Biochemist: What stands out at this site on the lipoyl-binding domain-containing protein from Actinomycetota?

Structural biologist: A strand glutamate that meets both a tyrosine and a lysine of the starting nanobody, beside a hydrophobic patch. The structures here are models, so every effect on binding is a prediction rather than a measurement.

Biochemist: The target sequence is: MARTPSSIEILAEMVANVLSVDCEVGDTVGAGDTVVLLESMKMEIPVLTEHPGTVTAIKVTAGDVVQEGDVLVVLAPF

The nanobody, numbered sequentially, starts as: QVQLVESGGGLVQPGRSLRLSCAASGYTISKRYAAWYRQAPGKQRELVASIYAAGPPKYADSVKGRFTISRDNGKNTVYLQMNSLKPEDTAVYYCNVRVNSYWGQGTQVTVSS

Structure prediction before any mutation:
Amino acid sequence: MARTPSSIEILAEMVANVLSVDCEVGDTVGAGDTVVLLESMKMEIPVLTEHPGTVTAIKVTAGDVVQEGDVLVVLAPF
Amino acid sequence: QVQLVESGGGLVQPGRSLRLSCAASGYTISKRYAAWYRQAPGKQRELVASIYAAGPPKYADSVKGRFTISRDNGKNTVYLQMNSLKPEDTAVYYCNVRVNSYWGQGTQVTVSS
């Protein structure tokens, strides 16, 4: 019996500004695709998905400040 | 299917200007990351300019004050205005959307007397 998670939450790993959200609900993304671009201390930090899937929710907008642990994007994995 | 088509390259004399276009289909560029890279023969591909949904565009030091990245959301197109061109700007120019995910086939820019 194998269990596949019904959703994967992609989280911010640190305090950052959101520079861009590079996906929208309904998009298909592959492993290694950037879904959000963050900026912390003048460094750009691409947030990647590790799994292929469909974007089911977006929790942030460009210009937001996020904290460690905030959900950025939710995927339904393939 | 995402497709990016660059155009606007050519052979020009030093000091002249060109405007590159990157027309996107299958991907909406509005309020998203886009960038121009270039690659000269025998060299690694290098970032030239990037544009974001929030914050100002960024440029490589070698092109600051001469190049401007912009976009037209209605045409789903990213531009690179290149003024005061120099021989060292000679390269194939590529557009990139979604940080390293989607690339065009490139457009050649040659700056020579």

How do they meet?

Structural biologist: That glutamate is the target's E44, near its L19, L37 and P46. The binder's CDR2 lies along L19, while CDR1 and CDR3 reach an acidic stretch including D22, E24 and D33.

Biochemist: What does V99Y do in the binder's CDR3?

Structural biologist: It makes a far better predicted binder and becomes the working design. Valine touches the target's T34, L37 and P46. Tyrosine keeps those contacts, hydrogen-bonds to T34 through its backbone, and reaches E44 with another hydrogen bond. A ring with a polar tip seems to suit this patch bordered by acid.

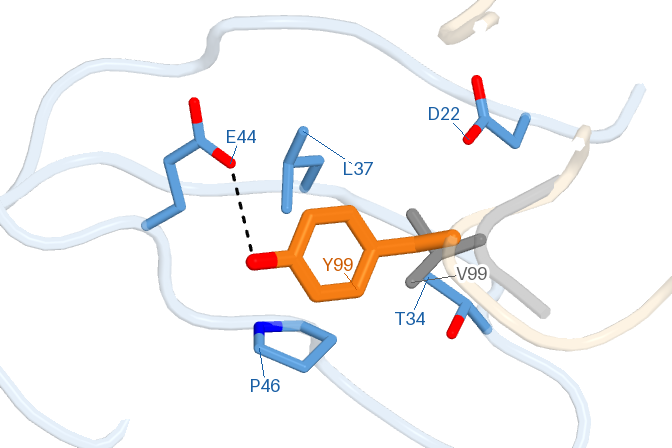
V99Y, with the old side chain gray, the new one orange, and target residues including T34, L37, E44 and P46 blue. In every panel, a dashed line is a polar contact in that particular model; the description keeps to bonds found in a majority of the models.

Biochemist: And Y52R in CDR2 with Y99F?

Structural biologist: Predicted binding is much weaker. Arginine forms a salt bridge with the target's E44 but gives up tyrosine's contact with L37. Phenylalanine preserves the packing but lacks the hydroxyl for E44. The binder's K58 also loses its salt bridges to E39 and E44. Neither mutation can be blamed separately.

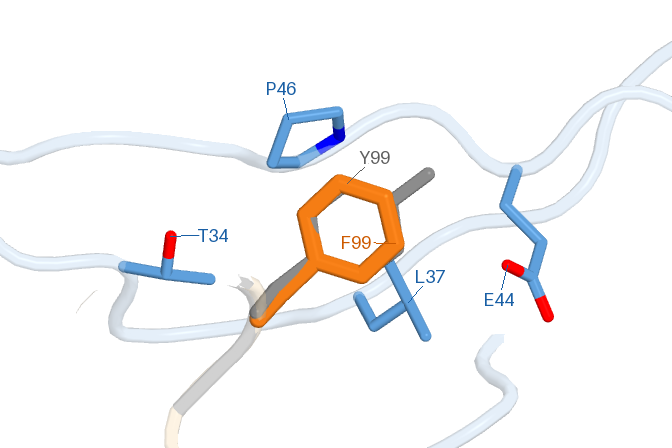
Y99F beside target T34, L37, E44 and P46.

Biochemist: What about Y99G?

Structural biologist: It is predicted to bind far worse, and cannot be placed reliably. Glycine has no side chain to cover the target's L37 and P46 or reach E44, which probably matters.

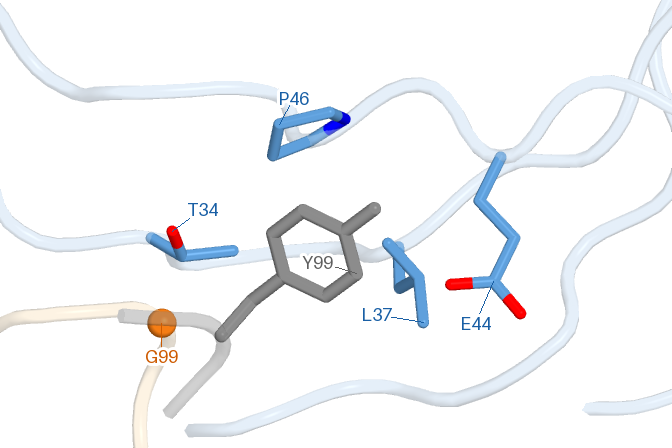
Y99G with target T34, L37, E44 and P46.

Biochemist: Suppose R32S in CDR1 accompanies Y99M.

Structural biologist: That variant is a much poorer predicted binder, with an uncertain placement. Serine lacks the charge that pairs R32 with the target's E24 and D27, and methionine lacks tyrosine's ring and hydroxyl. Either could contribute.

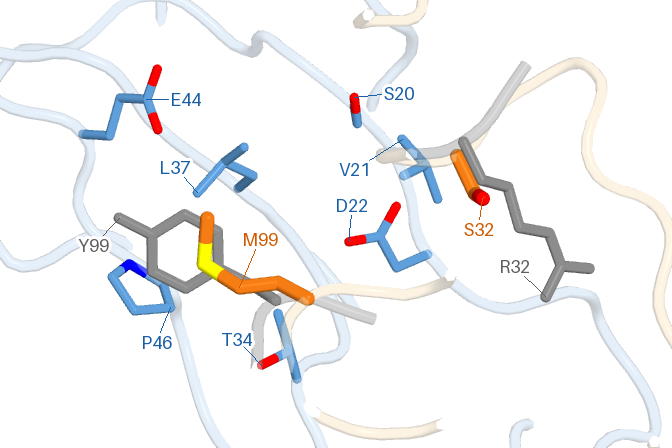
Y99M and R32S near target D22, T34, L37 and E44.

Biochemist: How does Y99P fare?

Structural biologist: Predicted binding is far weaker, and no dependable arrangement emerges. Proline removes the aromatic ring, restricts the loop and has no backbone NH, so it may disturb the bond to the target's T34 as well as the packing.

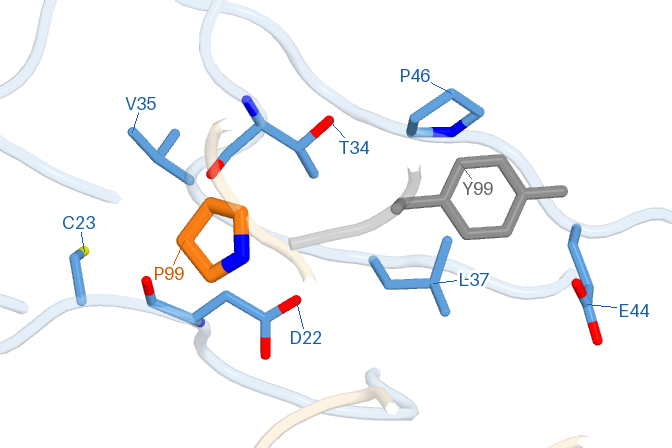
Y99P overlaid on the earlier pose, near target T34, L37, E44 and P46.

Biochemist: What happens with A53R in CDR2?

Structural biologist: It is predicted to bind much worse, with no trustworthy pose. A53 pairs its backbone with the target's L19 and rests against S20. Arginine may be too bulky for so close an approach.

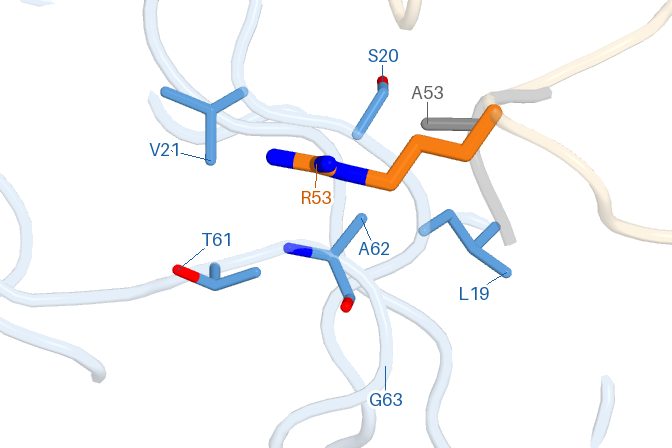
A53R overlaid on the earlier pose, near target L19, S20 and A62.

Biochemist: And Y52K together with R98G in CDR3?

Structural biologist: The pair gives a far poorer predicted binder whose position is unresolved. It removes the ring lying on the target's L19 and L37, along with the arginine engaging D22, D33 and T34. Their effects cannot be separated.

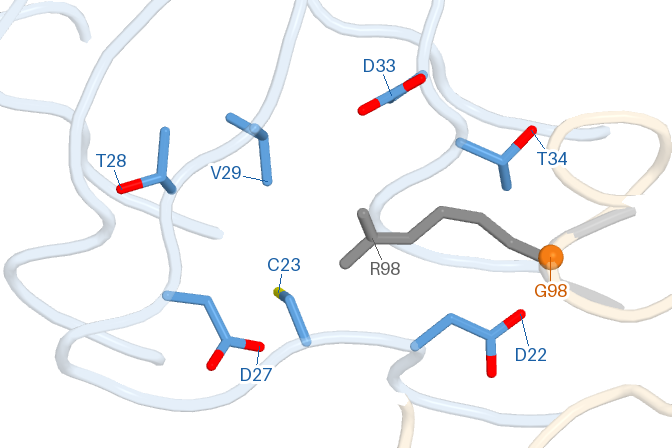
R98G overlaid on the earlier pose, near target D22, D33 and T34.

Biochemist: Take R32Y by itself.

Structural biologist: Predicted binding is much weaker. Tyrosine touches the target's V21 and D22 and hydrogen-bonds to E24, but arginine's salt bridges to E24 and D27 disappear, as does the bond from the binder's Y99 to E44. I infer that this acidic stretch prefers a positive partner.

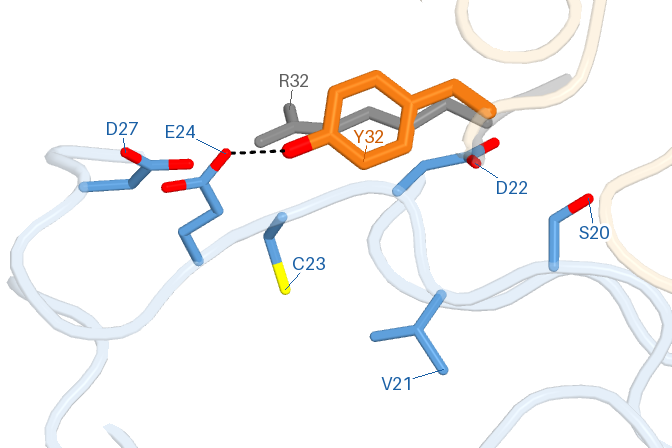
R32Y beside target V21, D22, E24 and D27.

Biochemist: What about R32K with Y99P?

Structural biologist: This variant is predicted to bind far worse, and its placement is doubtful. Lysine retains the charge facing the target's E24, but proline removes the ring over L37. Y99P alone suffices for such a loss, so we learn little about lysine.

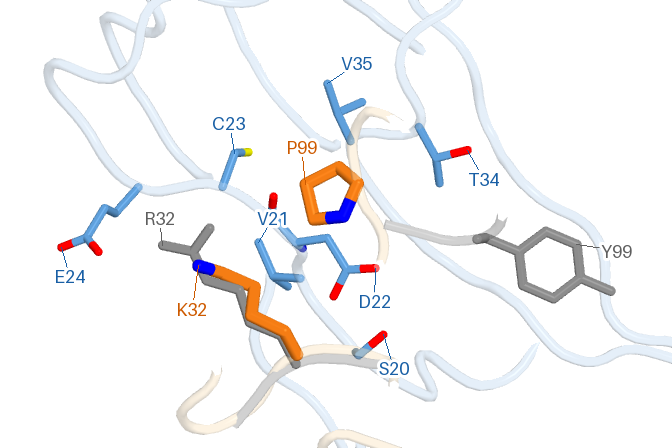
Y99P and R32K overlaid on the earlier pose, near target D22, E24 and T34.

Biochemist: And Y52N alone?

Structural biologist: It is a much poorer predicted binder. Asparagine keeps contact with the target's L19 but loses L37 and E44, and the binder's Y99 also loses its hydrogen bond to E44. Tyrosine's span across these residues appears important.

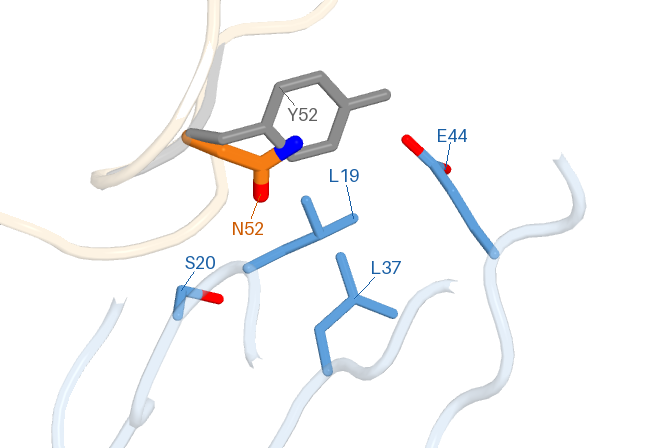
Y52N with target L19, S20, L37 and E44.

Biochemist: How about R32K with R98M?

Structural biologist: Predicted binding is stronger, and both mutations join the working design. Lysine keeps the salt bridge to the target's E24 and lies against D22 and C23. Methionine gives up the D33 salt bridge and D22 contacts, yet still touches D33 and keeps the backbone bond to T34. The binder's Y102 gains contact with D33. These contacts do not clearly explain the gain, and neither mutation earns sole credit.

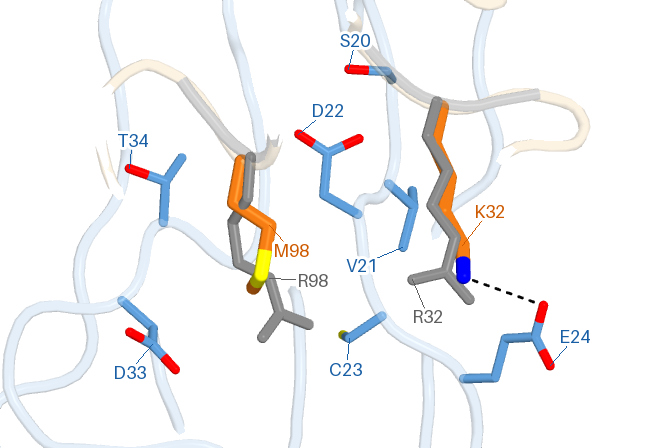
R32K and R98M near target D22, C23, E24, D33 and T34.

Biochemist: What do Y27N in CDR1 and A54G in CDR2 do?

Structural biologist: Together they are predicted to bind much worse. Y27 only grazes the target's D22, whereas asparagine engages its D27 and T28. Glycine loses alanine's contacts with L19 and A62, and the binder's A53 also parts from L19. Losing that backbone pairing may outweigh the new CDR1 contacts.

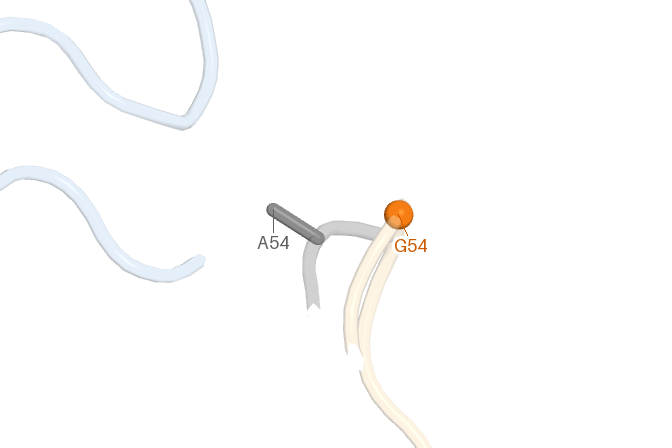
A54G, with the old binder overlaid on the new pose and no target residue near enough to draw.

Biochemist: And Y27H?

Structural biologist: Predicted binding is far weaker. Histidine touches the target's E24 and hydrogen-bonds to its D27, but the binder's M98 loses its bond to T34, and Y99 its bond to E44. Gains at the edge may come at CDR3's expense.

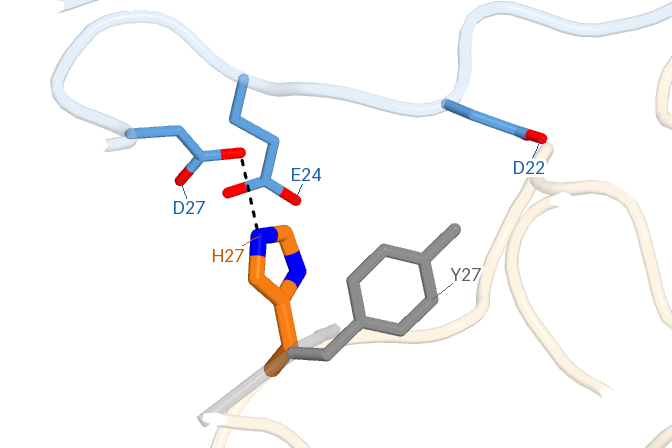
Y27H beside target D22, E24 and D27.

Biochemist: Consider A54D with Y99A.

Structural biologist: That is a far poorer predicted binder, without a reliable pose. Aspartate puts charge where alanine meets the target's nonpolar L19 and A62, while Y99A removes the ring spanning L37, P46 and E44. Both are plausible causes.

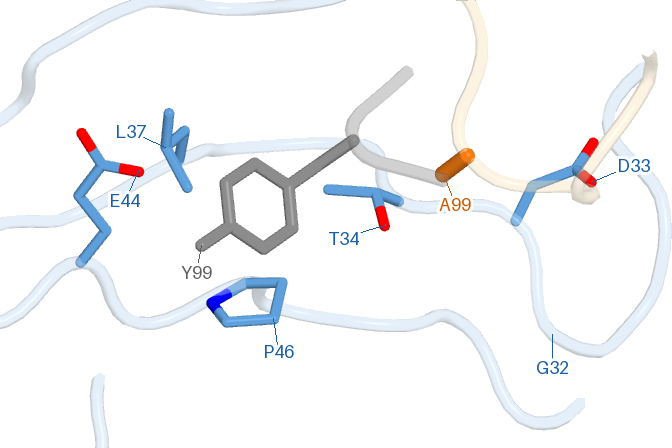
Y99A overlaid on the earlier pose, near target T34, L37, E44 and P46.

Biochemist: What does Y99P do now that K32 and M98 are present?

Structural biologist: It is again predicted to bind much worse, with its position uncertain. The new neighbor apparently cannot replace tyrosine's contacts with the target's L37, E44 and P46.

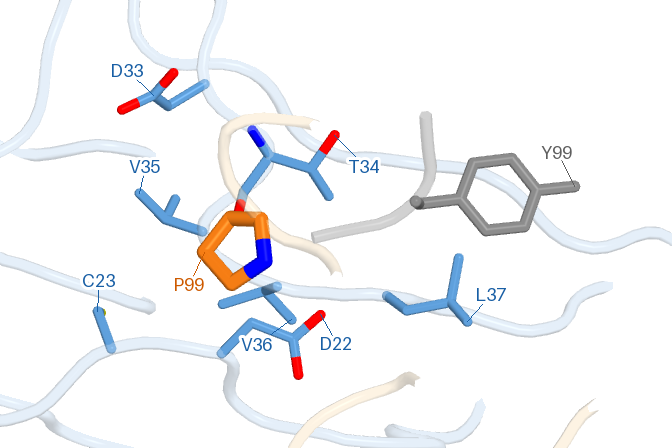
Y99P overlaid on the earlier pose, near target D33, T34 and L37.

Biochemist: How about S101N in CDR3?

Structural biologist: Predicted binding is much weaker. Serine hydrogen-bonds to the backbone and side chain of the target's T34, whereas asparagine makes no lasting contact. The binder shifts, and its Y102 leaves D33. The short hydroxyl side chain probably fits a geometry that the longer amide cannot.

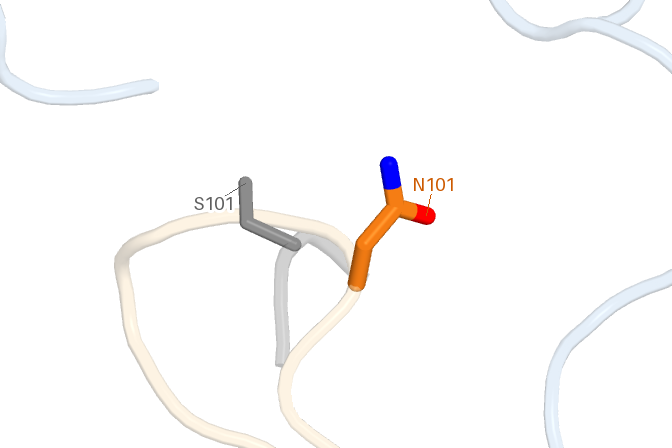
S101N, with the old binder overlaid on the new pose and no target residue near enough to draw.

Biochemist: And Y27S with Y52L?

Structural biologist: The variant is a much poorer predicted binder. Serine gains a hydrogen bond to the target's D27, but leucine retains only L19, losing L37 and E44. The binder's K32 trades E24 for D27, and A53 loses its backbone pairing. Either mutation may be responsible.

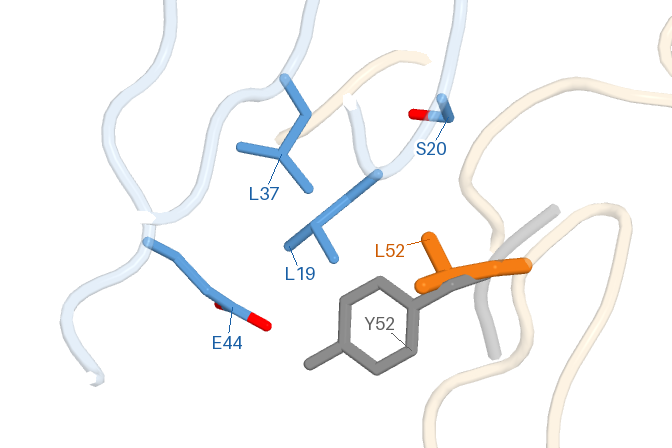
Y52L with target L19, S20, L37 and E44.

Biochemist: What about A53V with K58M, both in CDR2?

Structural biologist: It is predicted to bind far worse. Valine preserves the contacts with the target's L19 and S20 and adds A62, while methionine loses the salt bridges to E39 and E44 and merely brushes E44. The missing charge is the likelier cause, though it is not isolated.

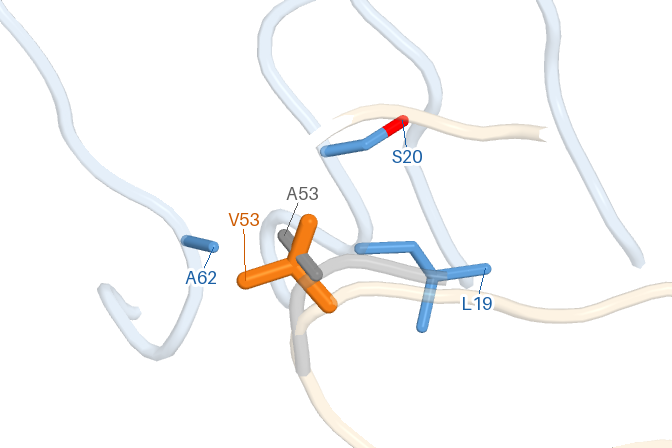
A53V beside target L19, S20 and A62.

Biochemist: Which design comes out best overall?

Structural biologist: The one carrying V99Y, R32K and R98M. It is a far better predicted binder than the start, with a confidently modeled interface.

Its sequence is: QVQLVESGGGLVQPGRSLRLSCAASGYTISKKYAAWYRQAPGKQRELVASIYAAGPPKYADSVKGRFTISRDNGKNTVYLQMNSLKPEDTAVYYCNVMYNSYWGQGTQVTVSS

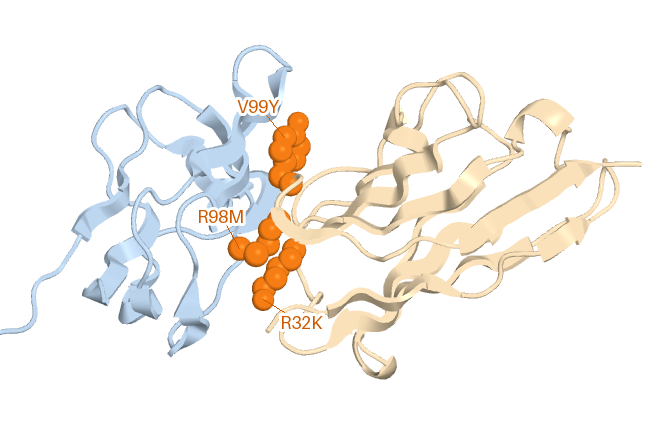
The whole final complex, with the target pale blue, the binder pale orange and the side chains that differ from the start as orange spheres.

Biochemist: So what does this target want from a binder?

Structural biologist: The predictions favor tyrosines at binder positions 52 and 99, covering the target's L19, L37 and P46 while hydrogen-bonding to E44. They favor positive charge at 32 facing E24, and probably at 58 facing E39 and E44. Alanines at 53 and 54 suit the backbone pairing with L19, and serine at 101 suits T34. Position 98 can be an uncharged methionine, at least alongside K32. They disfavor glycine or proline at 99, a shorter side chain at 52, arginine at 53, and replacing Y27 to add edge contacts while central ones are lost.